Side-chain swaps in a minibinder against a putative pre-16S rRNA nuclease

The starting design was a 93-residue minibinder that lay with its second and third helices against a putative pre-16S rRNA nuclease from Gammaproteobacteria.

Target: MHPPLVIAFDFGLRQIGVAVGQGLTGTASPLETLRARDGAPDWSALKALVDTWRPGRLLVGLPLNMDDTESPMSARARKFAERLGRVTNTPVELVDERLSSREAADRSSRPRRDAGSHAAAAAVIAETWLAEQD

Starting design: DKELKEIKKIFEKEAEKFEERVNSGEMNEDLVKYFYEKFLKIFIKLYKYMRNKKRKGKYTDKEEKEVEKLAEKMLEVQEEAEELFEELRRRRR

The two are predicted to dock like this:
Amino acid sequence: MHPPLVIAFDFGLRQIGVAVGQGLTGTASPLETLRARDGAPDWSALKALVDTWRPGRLLVGLPLNMDDTESPMSARARKFAERLGRVTNTPVELVDERLSSREAADRSSRPRRDAGSHAAAAAVIAETWLAEQD
Amino acid sequence: DKELKEIKKIFEKEAEKFEERVNSGEMNEDLVKYFYEKFLKIFIKLYKYMRNKKRKGKYTDKEEKEVEKLAEKMLEVQEEAEELFEELRRRRR
């Protein structure tokens, strides 16, 4: 059995990236970037998105510190995921977003300036999770 | 609306090709994946059409029902492709 269709979210305080992932092919496509106000999107629009796609699972990226500890952004992502599950009545899983521990560029969080890059990051989240389902 | 009509036409054409290959026995795992990816891209187009219509506030009840029916058909065909893929994998052994 292969994993279901999934919708993945790259959580951010001002923008939330969205992608759709295909269980059959193990690939994902960026879908859009939603505006957010202090981490809160338009929840009715987000519910409508999920109702349209009818995913079997929702995925939210979890930006942990490189030492595996939680950051303030990790806590916000967890709160978003909790509300997401309640609003959509769909199972939600958290996906570790960390770069390799060795990375010179690392940090507990990193800014993204391109709106398209949030949806692309969501696609990476989906592909990461799908790869682990083999 | 012209855009919705075109999306529907493209989907129906691809769905017809898919079913013809299934019925003729000309389907394998790679072709199922190919069609599955095409259907997803068409569904993304429908989603963006719907989103833009809602943002502009020019979404009639008739258009909404038509979009819902089309989305449901797209999901059904995607499920058919998933089931066929798993069946073909089992038969290959």
């Amino acid at each position: 059995m292969h994993p279901p269709l999934v919708i993945a979210f790259d959580f951010g305080l001002r923008q939330i990236g969205v992608a759709v992932g295909q269980g059959l092919t193990g690939t994902a496509s960026p879908l859009e970037t939603l505006r957010a106000r202090d981490g809160a999107p338009d929840w009715s629009a987000l519910k409508a998105l999920v109702d349209t796609w009818r995913p079997g699972r929702l995925l939210v990226g979890l930006p942990l510190n490189m030492d595996d500890t939680e950051s303030p952004m990790s806590a916000r992502a967890r709160k978003f995921a909790e509300r997401l599950g309640r609003v959509t009545n769909t199972p939600v899983e958290l996906v570790d977003e960390r770069l390799s521990s060795r990375e010179a560029a690392d940090r507990s969080s990193r800014p993204r300036r391109d709106a398209g890059s949030h949806a692309a990051a969501a696609a990476v989240i989906a592909e990461t999770w799908l790869a682990e389902q083999d | 609306d012209k855009e919705l009509k075109e999306i529907k036409k493209i989907f129906e054409k691809e769905a017809e090709k898919f079913e013809e290959r299934v019925n003729s026995g000309e389907m394998n795992e790679d072709l199922v994946k190919y069609f599955y990816e095409k259907f997803l891209k068409i569904f993304i187009k429908l989603y963006k059409y719907m989103r833009n219509k809602k943002r502009k506030g020019k979404y009639t009840d008739k258009e909404e029902k038509e979009v819902e029916k089309l989305a449901e058909k797209m999901l059904e065909v995607q499920e058919e492709a998933e089931e066929l893929f798993e069946e073909l994998r089992r038969r290959r052994r």

The binder's helix 2 ran from the target's L24 and T25 loop, across strand residues V20, Q22, L31 and E32, to helical T52 and W53. Helix 3 reached the target's H2, L24 and R54. Nothing was measured in a laboratory; structures and outcomes alike were computed. Each mutant was compared with the reference, the best design so far. Swapped residues always belong to the binder, and their contact partners to the target.

The first mutant combined L40V and I44M in helix 2. Both original residues touched V20 and W53, with L40 also against Q22 and I44 against L31. It scored above the starting design and became the reference. V40 and M44 gave up V20 but kept the other partners, and M44 added S29. Flexible methionine may have suited the strand surface, though either swap could explain the gain.

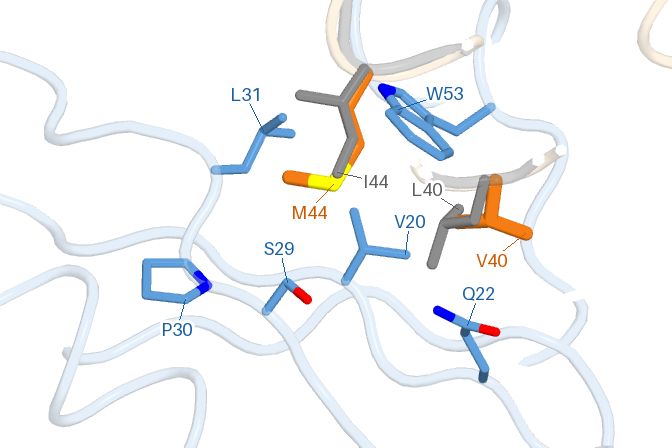
L40V and I44M near target Q22, S29, L31 and W53, with old side chains gray, new ones orange and target residues blue. In every panel, a dashed line is a polar contact in that particular model; some don't hold up in repeat predictions, and the text doesn't count them.

Y36F and E86P came next. Y36 rested on Q22 and L24, while E86, in helix 3, touched M1 and hydrogen-bonded to H2, including its backbone. The pair was predicted to diminish binding sharply. F36 kept only L24, P86 had no lasting contact, and the binder's E82 left H2. Proline lacks glutamate's hydrogen-bonding side chain and may also have distorted the helix.

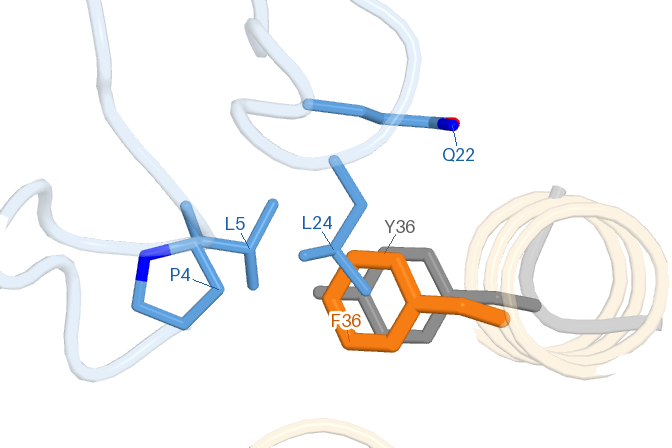
Y36F beside target Q22 and L24.

M50S altered a helix 2 residue lying on T52, and E86Q accompanied it at the M1 and H2 contact. This mutant scored below the reference. Neither new residue held onto the target. Serine was probably too short, and neutral glutamine may have been a poorer partner for H2.

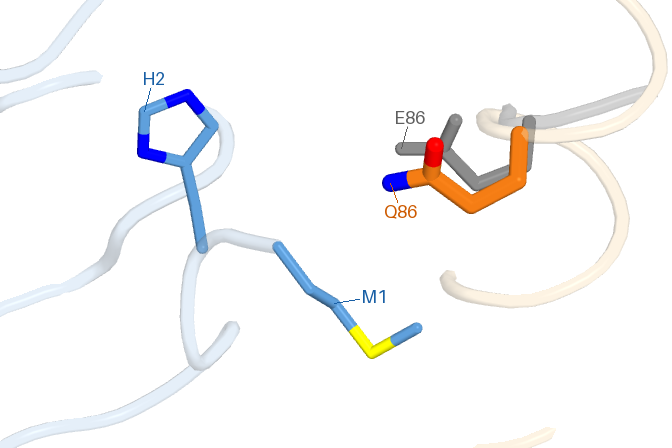
E86Q beside target M1 and H2.

Y36M, on its own, replaced the ring against Q22 and L24. Predicted binding fell. Like phenylalanine, methionine kept L24 but lost Q22, suggesting that a purely nonpolar side chain served this partly polar site less well.

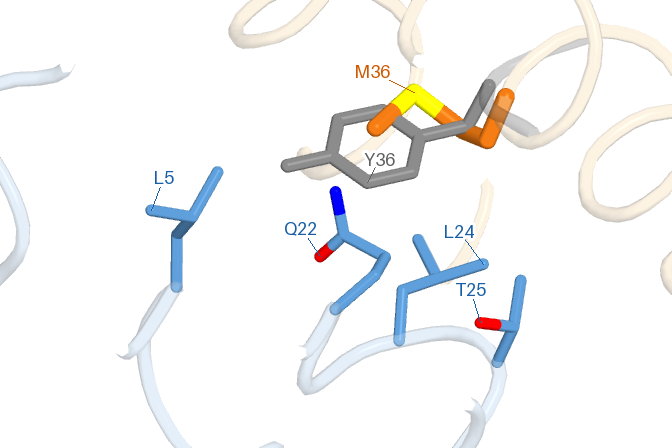
Y36M near target Q22, L24 and T25.

In helix 3, L75H changed a leucine that touched only R54. The swap was predicted to boost binding and was carried forward. Histidine kept R54, added W53 and hydrogen-bonded to the T52 backbone. Its compact polar ring seemed well suited to the end of the target helix, where backbone carbonyls often lack partners.

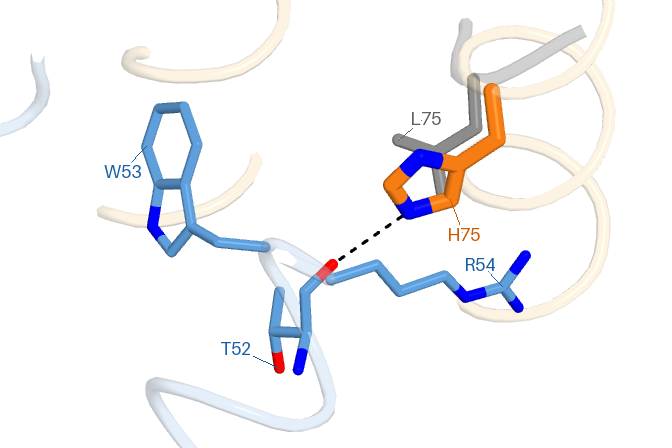
L75H with target T52, W53 and R54.

E72D shortened a helix 3 residue that formed a salt bridge with R54. The score was essentially unchanged, and the reference stood. Aspartate preserved the bridge, so charge apparently mattered more than length.

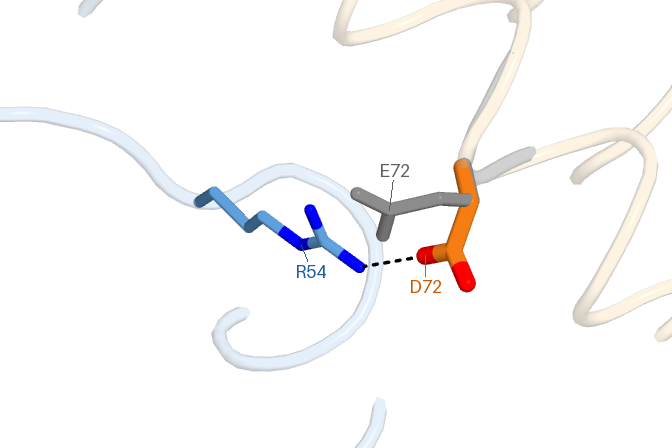
E72D beside target R54.

H75W put a larger ring where histidine met T52, W53 and R54. It scored below the reference. Tryptophan retained the backbone hydrogen bond but packed against T52 instead of W53. The bond alone was evidently not enough, and the bulkier ring may have fitted less well.

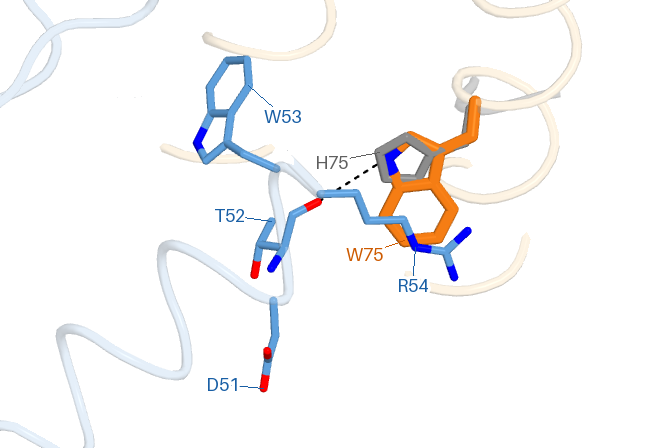
H75W with target T52, W53 and R54.

E37D and F39L both lay in helix 2, where E37 grazed Q22 and T25 and F39 had no persistent partner. Together they scored far below the reference. D37 merely brushed Q22 and L39 stayed clear, while the binder's K33 lost L24 and its F43 lost T52. F39 may have supported the binder's own fold, but the contacts left the cause uncertain.

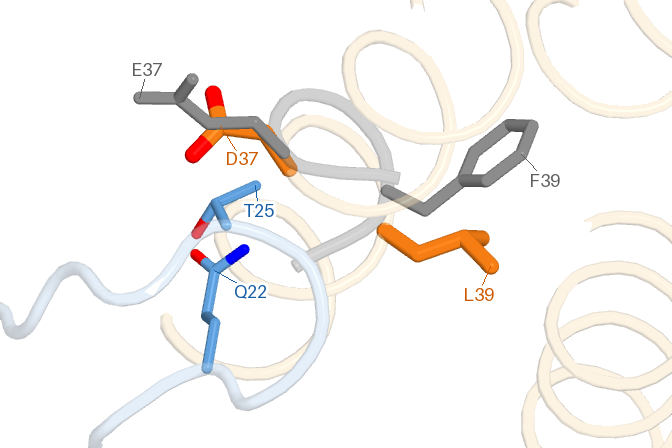
E37D and F39L near target Q22 and T25.

F43Y added a hydroxyl to the helix 2 ring on T52 and W53, while R89Y replaced a helix 3 residue skimming M1 and H2. The combination was predicted to diminish binding. Y43 gained a hydrogen bond to the T52 backbone, and Y89 only grazed M1. However, the binder's M50 lost T52 and its H75 lost W53, so the new bond may have come at its neighbors' expense.

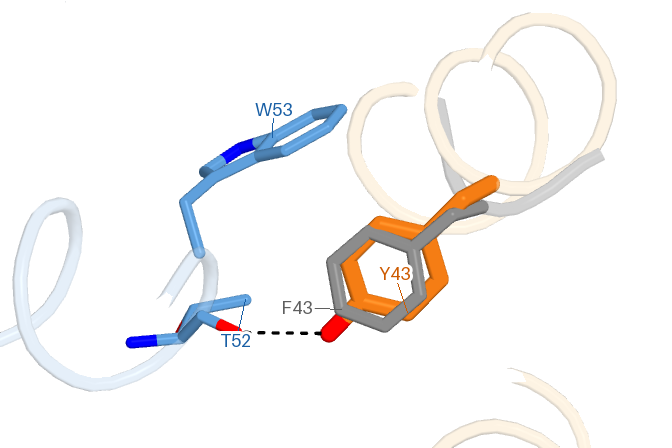
F43Y against target T52 and W53.

E37L and K48L placed leucines at two light contacts in helix 2, E37 near Q22 and T25 and K48 near L31. The mutant scored level with the reference and was not kept. L37 settled on T25 and L48 remained marginal. Extra nonpolar surface seemed to offer little here.

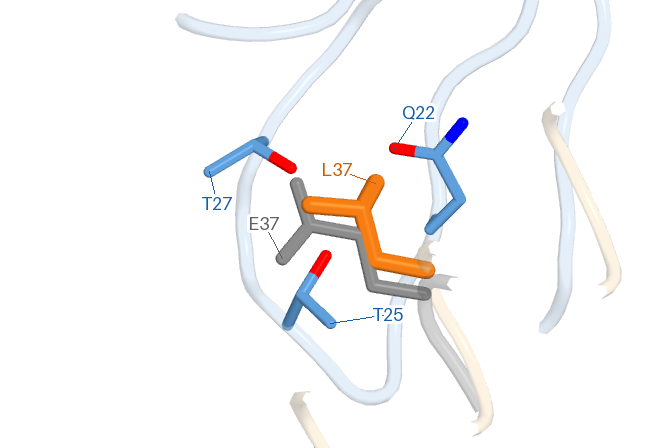
E37L near target Q22, T25 and T27.

H75L restored leucine at the T52, W53 and R54 site, and E82N shortened a helix 3 residue lying on H2 and L24. The score dropped steeply. L75 kept only R54, and N82 scarcely reached L24. Undoing the histidine gain probably explained part of the fall, with the shorter asparagine perhaps adding to it.

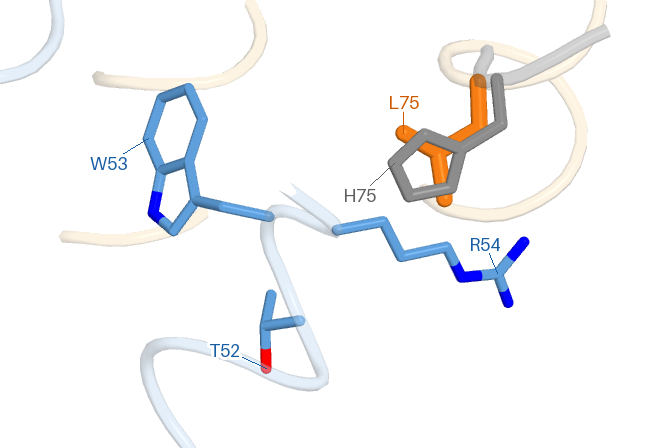
H75L with target T52, W53 and R54.

F85Y modified the helix 3 ring resting on L24. Predicted binding held steady, and the reference was retained. Tyrosine kept L24 and also touched H2, suggesting room for a hydroxyl but little use for it.

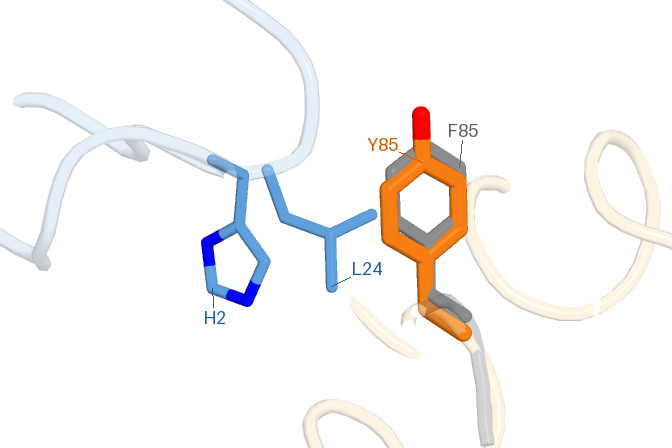
F85Y beside target H2 and L24.

A81F enlarged a helix 3 residue at the fringe of L24, and E86D shortened the glutamate on M1 and H2. This pair fell far below the reference. F81 gained no firm contact. D86 kept a hydrogen bond to H2 but lost its backbone and M1. Aspartate may have lacked reach, although the added phenylalanine could also have been responsible.

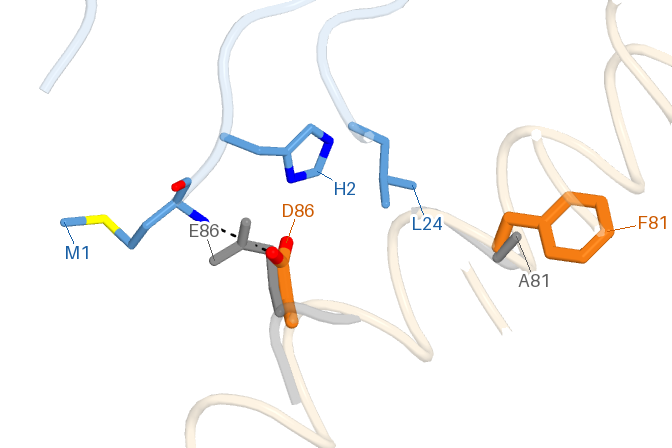
A81F and E86D near target M1, H2 and L24.

Y36T was paired with E37D, changing the ring on Q22 and L24 and its neighbor, which brushed Q22 and T25. The result matched the reference, which stayed in place. T36 held both partners and added T25, D37 grazed T25, and the binder's R55 formed a salt bridge with E32. A ring thus seemed dispensable at position 36, perhaps provided Q22 remained engaged.

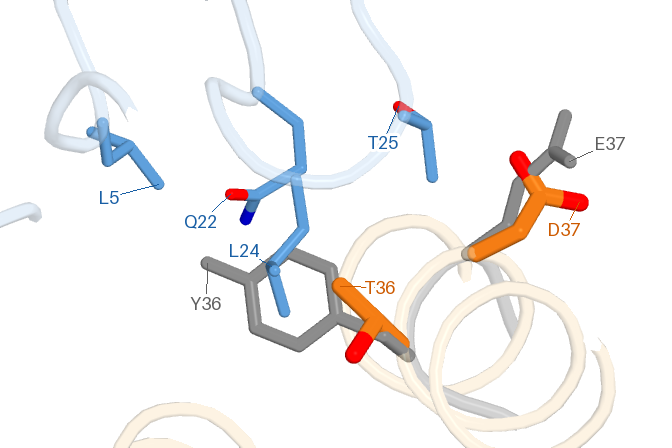
Y36T and E37D near target Q22, L24 and T25.

M44L replaced the methionine lying on L31 and W53. It was predicted to diminish binding. Leucine kept only W53, and the binder's Y47 lost T52. Methionine's longer, unbranched chain probably spanned this nonpolar patch better.

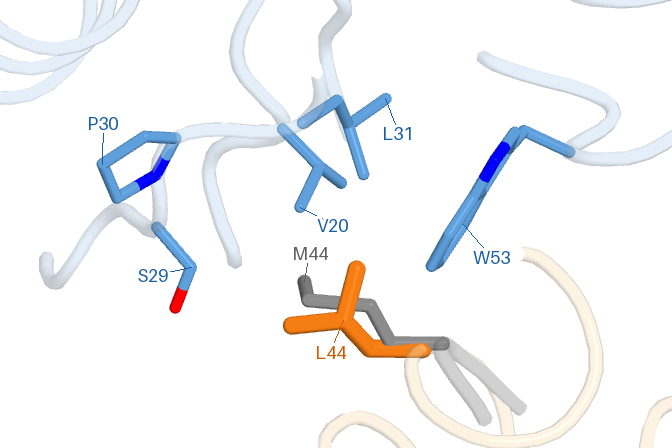
M44L near target L31 and W53.

Y47L and F85I exchanged aromatic residues for aliphatic ones. Y47, in helix 2, touched L31, E32, L49, T52 and W53 and hydrogen-bonded to E32; F85 rested on L24. The mutant scored far below the reference, and no reliable binding arrangement emerged. Losing the widely connected tyrosine was the likelier cause, though the swaps were not separated.

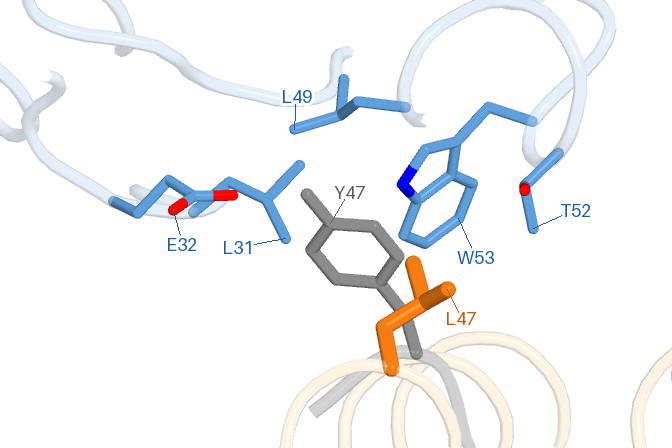
Y47L among target L31, E32, L49, T52 and W53.

E37D was next combined with K48R, at the light contacts of E37 with Q22 and T25 and of K48 with L31. The pair was predicted to boost binding and became the reference. D37 hydrogen-bonded to Q22, and R48 to the backbone of P30 and L31. Arginine's guanidinium group suits exposed carbonyls and may have been decisive, since the earlier mutants containing E37D had shown no gain, but it was never tested alone.

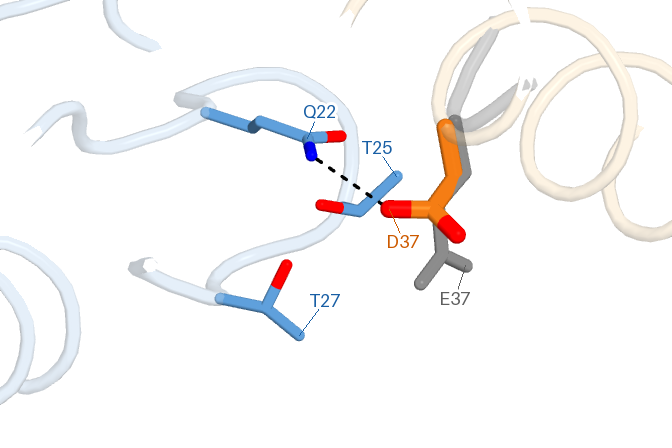
E37D near target Q22, T25 and T27.

E72Y replaced the acid paired with R54. The mutant scored below the new reference. Tyrosine made no lasting contact, and the binder's E79 took over the salt bridge while its E82 left H2 and L24. Given that aspartate had been tolerated, the missing charge probably mattered.

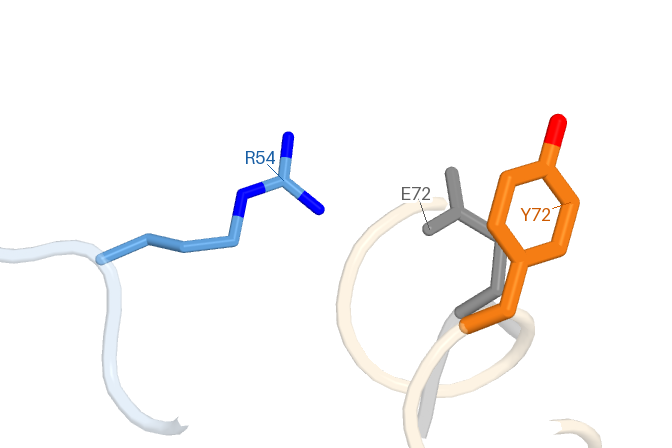
E72Y beside target R54.

Y36A removed the ring on Q22 and L24, while E82Q neutralized the residue on H2 and L24. Predicted binding declined. A36 kept only L24. Q82 stayed on L24 and hydrogen-bonded to the H2 backbone, but the binder's E86 lost its bonds to H2 and its D37 lost Q22. Glutamine may have displaced E86, and alanine was probably too short for Q22.

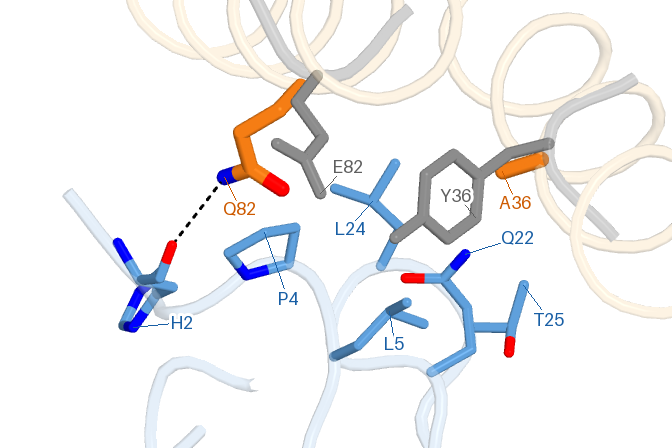
Y36A and E82Q near target H2, Q22 and L24.

The best design overall carried E37D, L40V, I44M, K48R and L75H. It scored far above the starting design, with a confidently predicted interface.

Final design: DKELKEIKKIFEKEAEKFEERVNSGEMNEDLVKYFYDKFVKIFMKLYRYMRNKKRKGKYTDKEEKEVEKLAEKMHEVQEEAEELFEELRRRRR

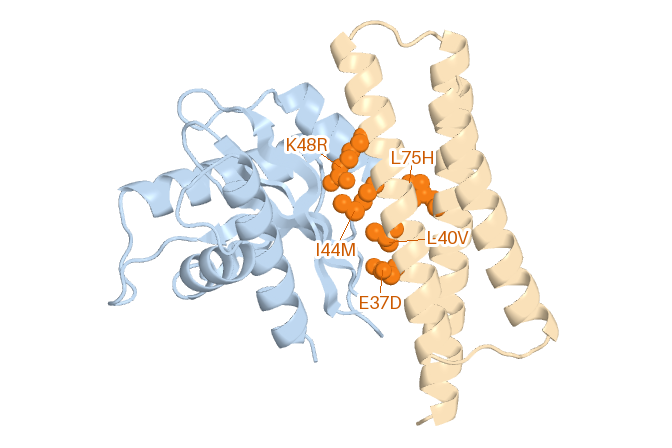
The final complex, with the target pale blue, the binder pale orange and side chains that differ from the start as orange spheres.

The predictions favored a nonpolar center on the target's W53 and L31, supplied by the binder's V40, F43, M44 and Y47, with M50 on neighboring T52. Methionine was preferred to leucine at 44, and tyrosine at 47 combined broad packing with a hydrogen bond to the target's E32, which also paired with the binder's R51.

Around that center, they favored well-placed polar groups: histidine at 75 for the target's T52 backbone and W53, either acid at 72 for R54, and glutamate at 82 and 86 for H2. Aspartate at 37 and arginine at 48 were favored as a pair, meeting Q22 and the backbone of P30 and L31. Position 36 did best with tyrosine or threonine touching both Q22 and L24, and position 85 accepted phenylalanine or tyrosine.

The single swaps to avoid were methionine at 36, leucine at 44, tyrosine at 72 and tryptophan at 75. Paired swaps also cautioned against changing the binder's F39, F43, Y47, M50, E82 or E86, and against adding a hydrogen bond at the cost of neighboring contacts.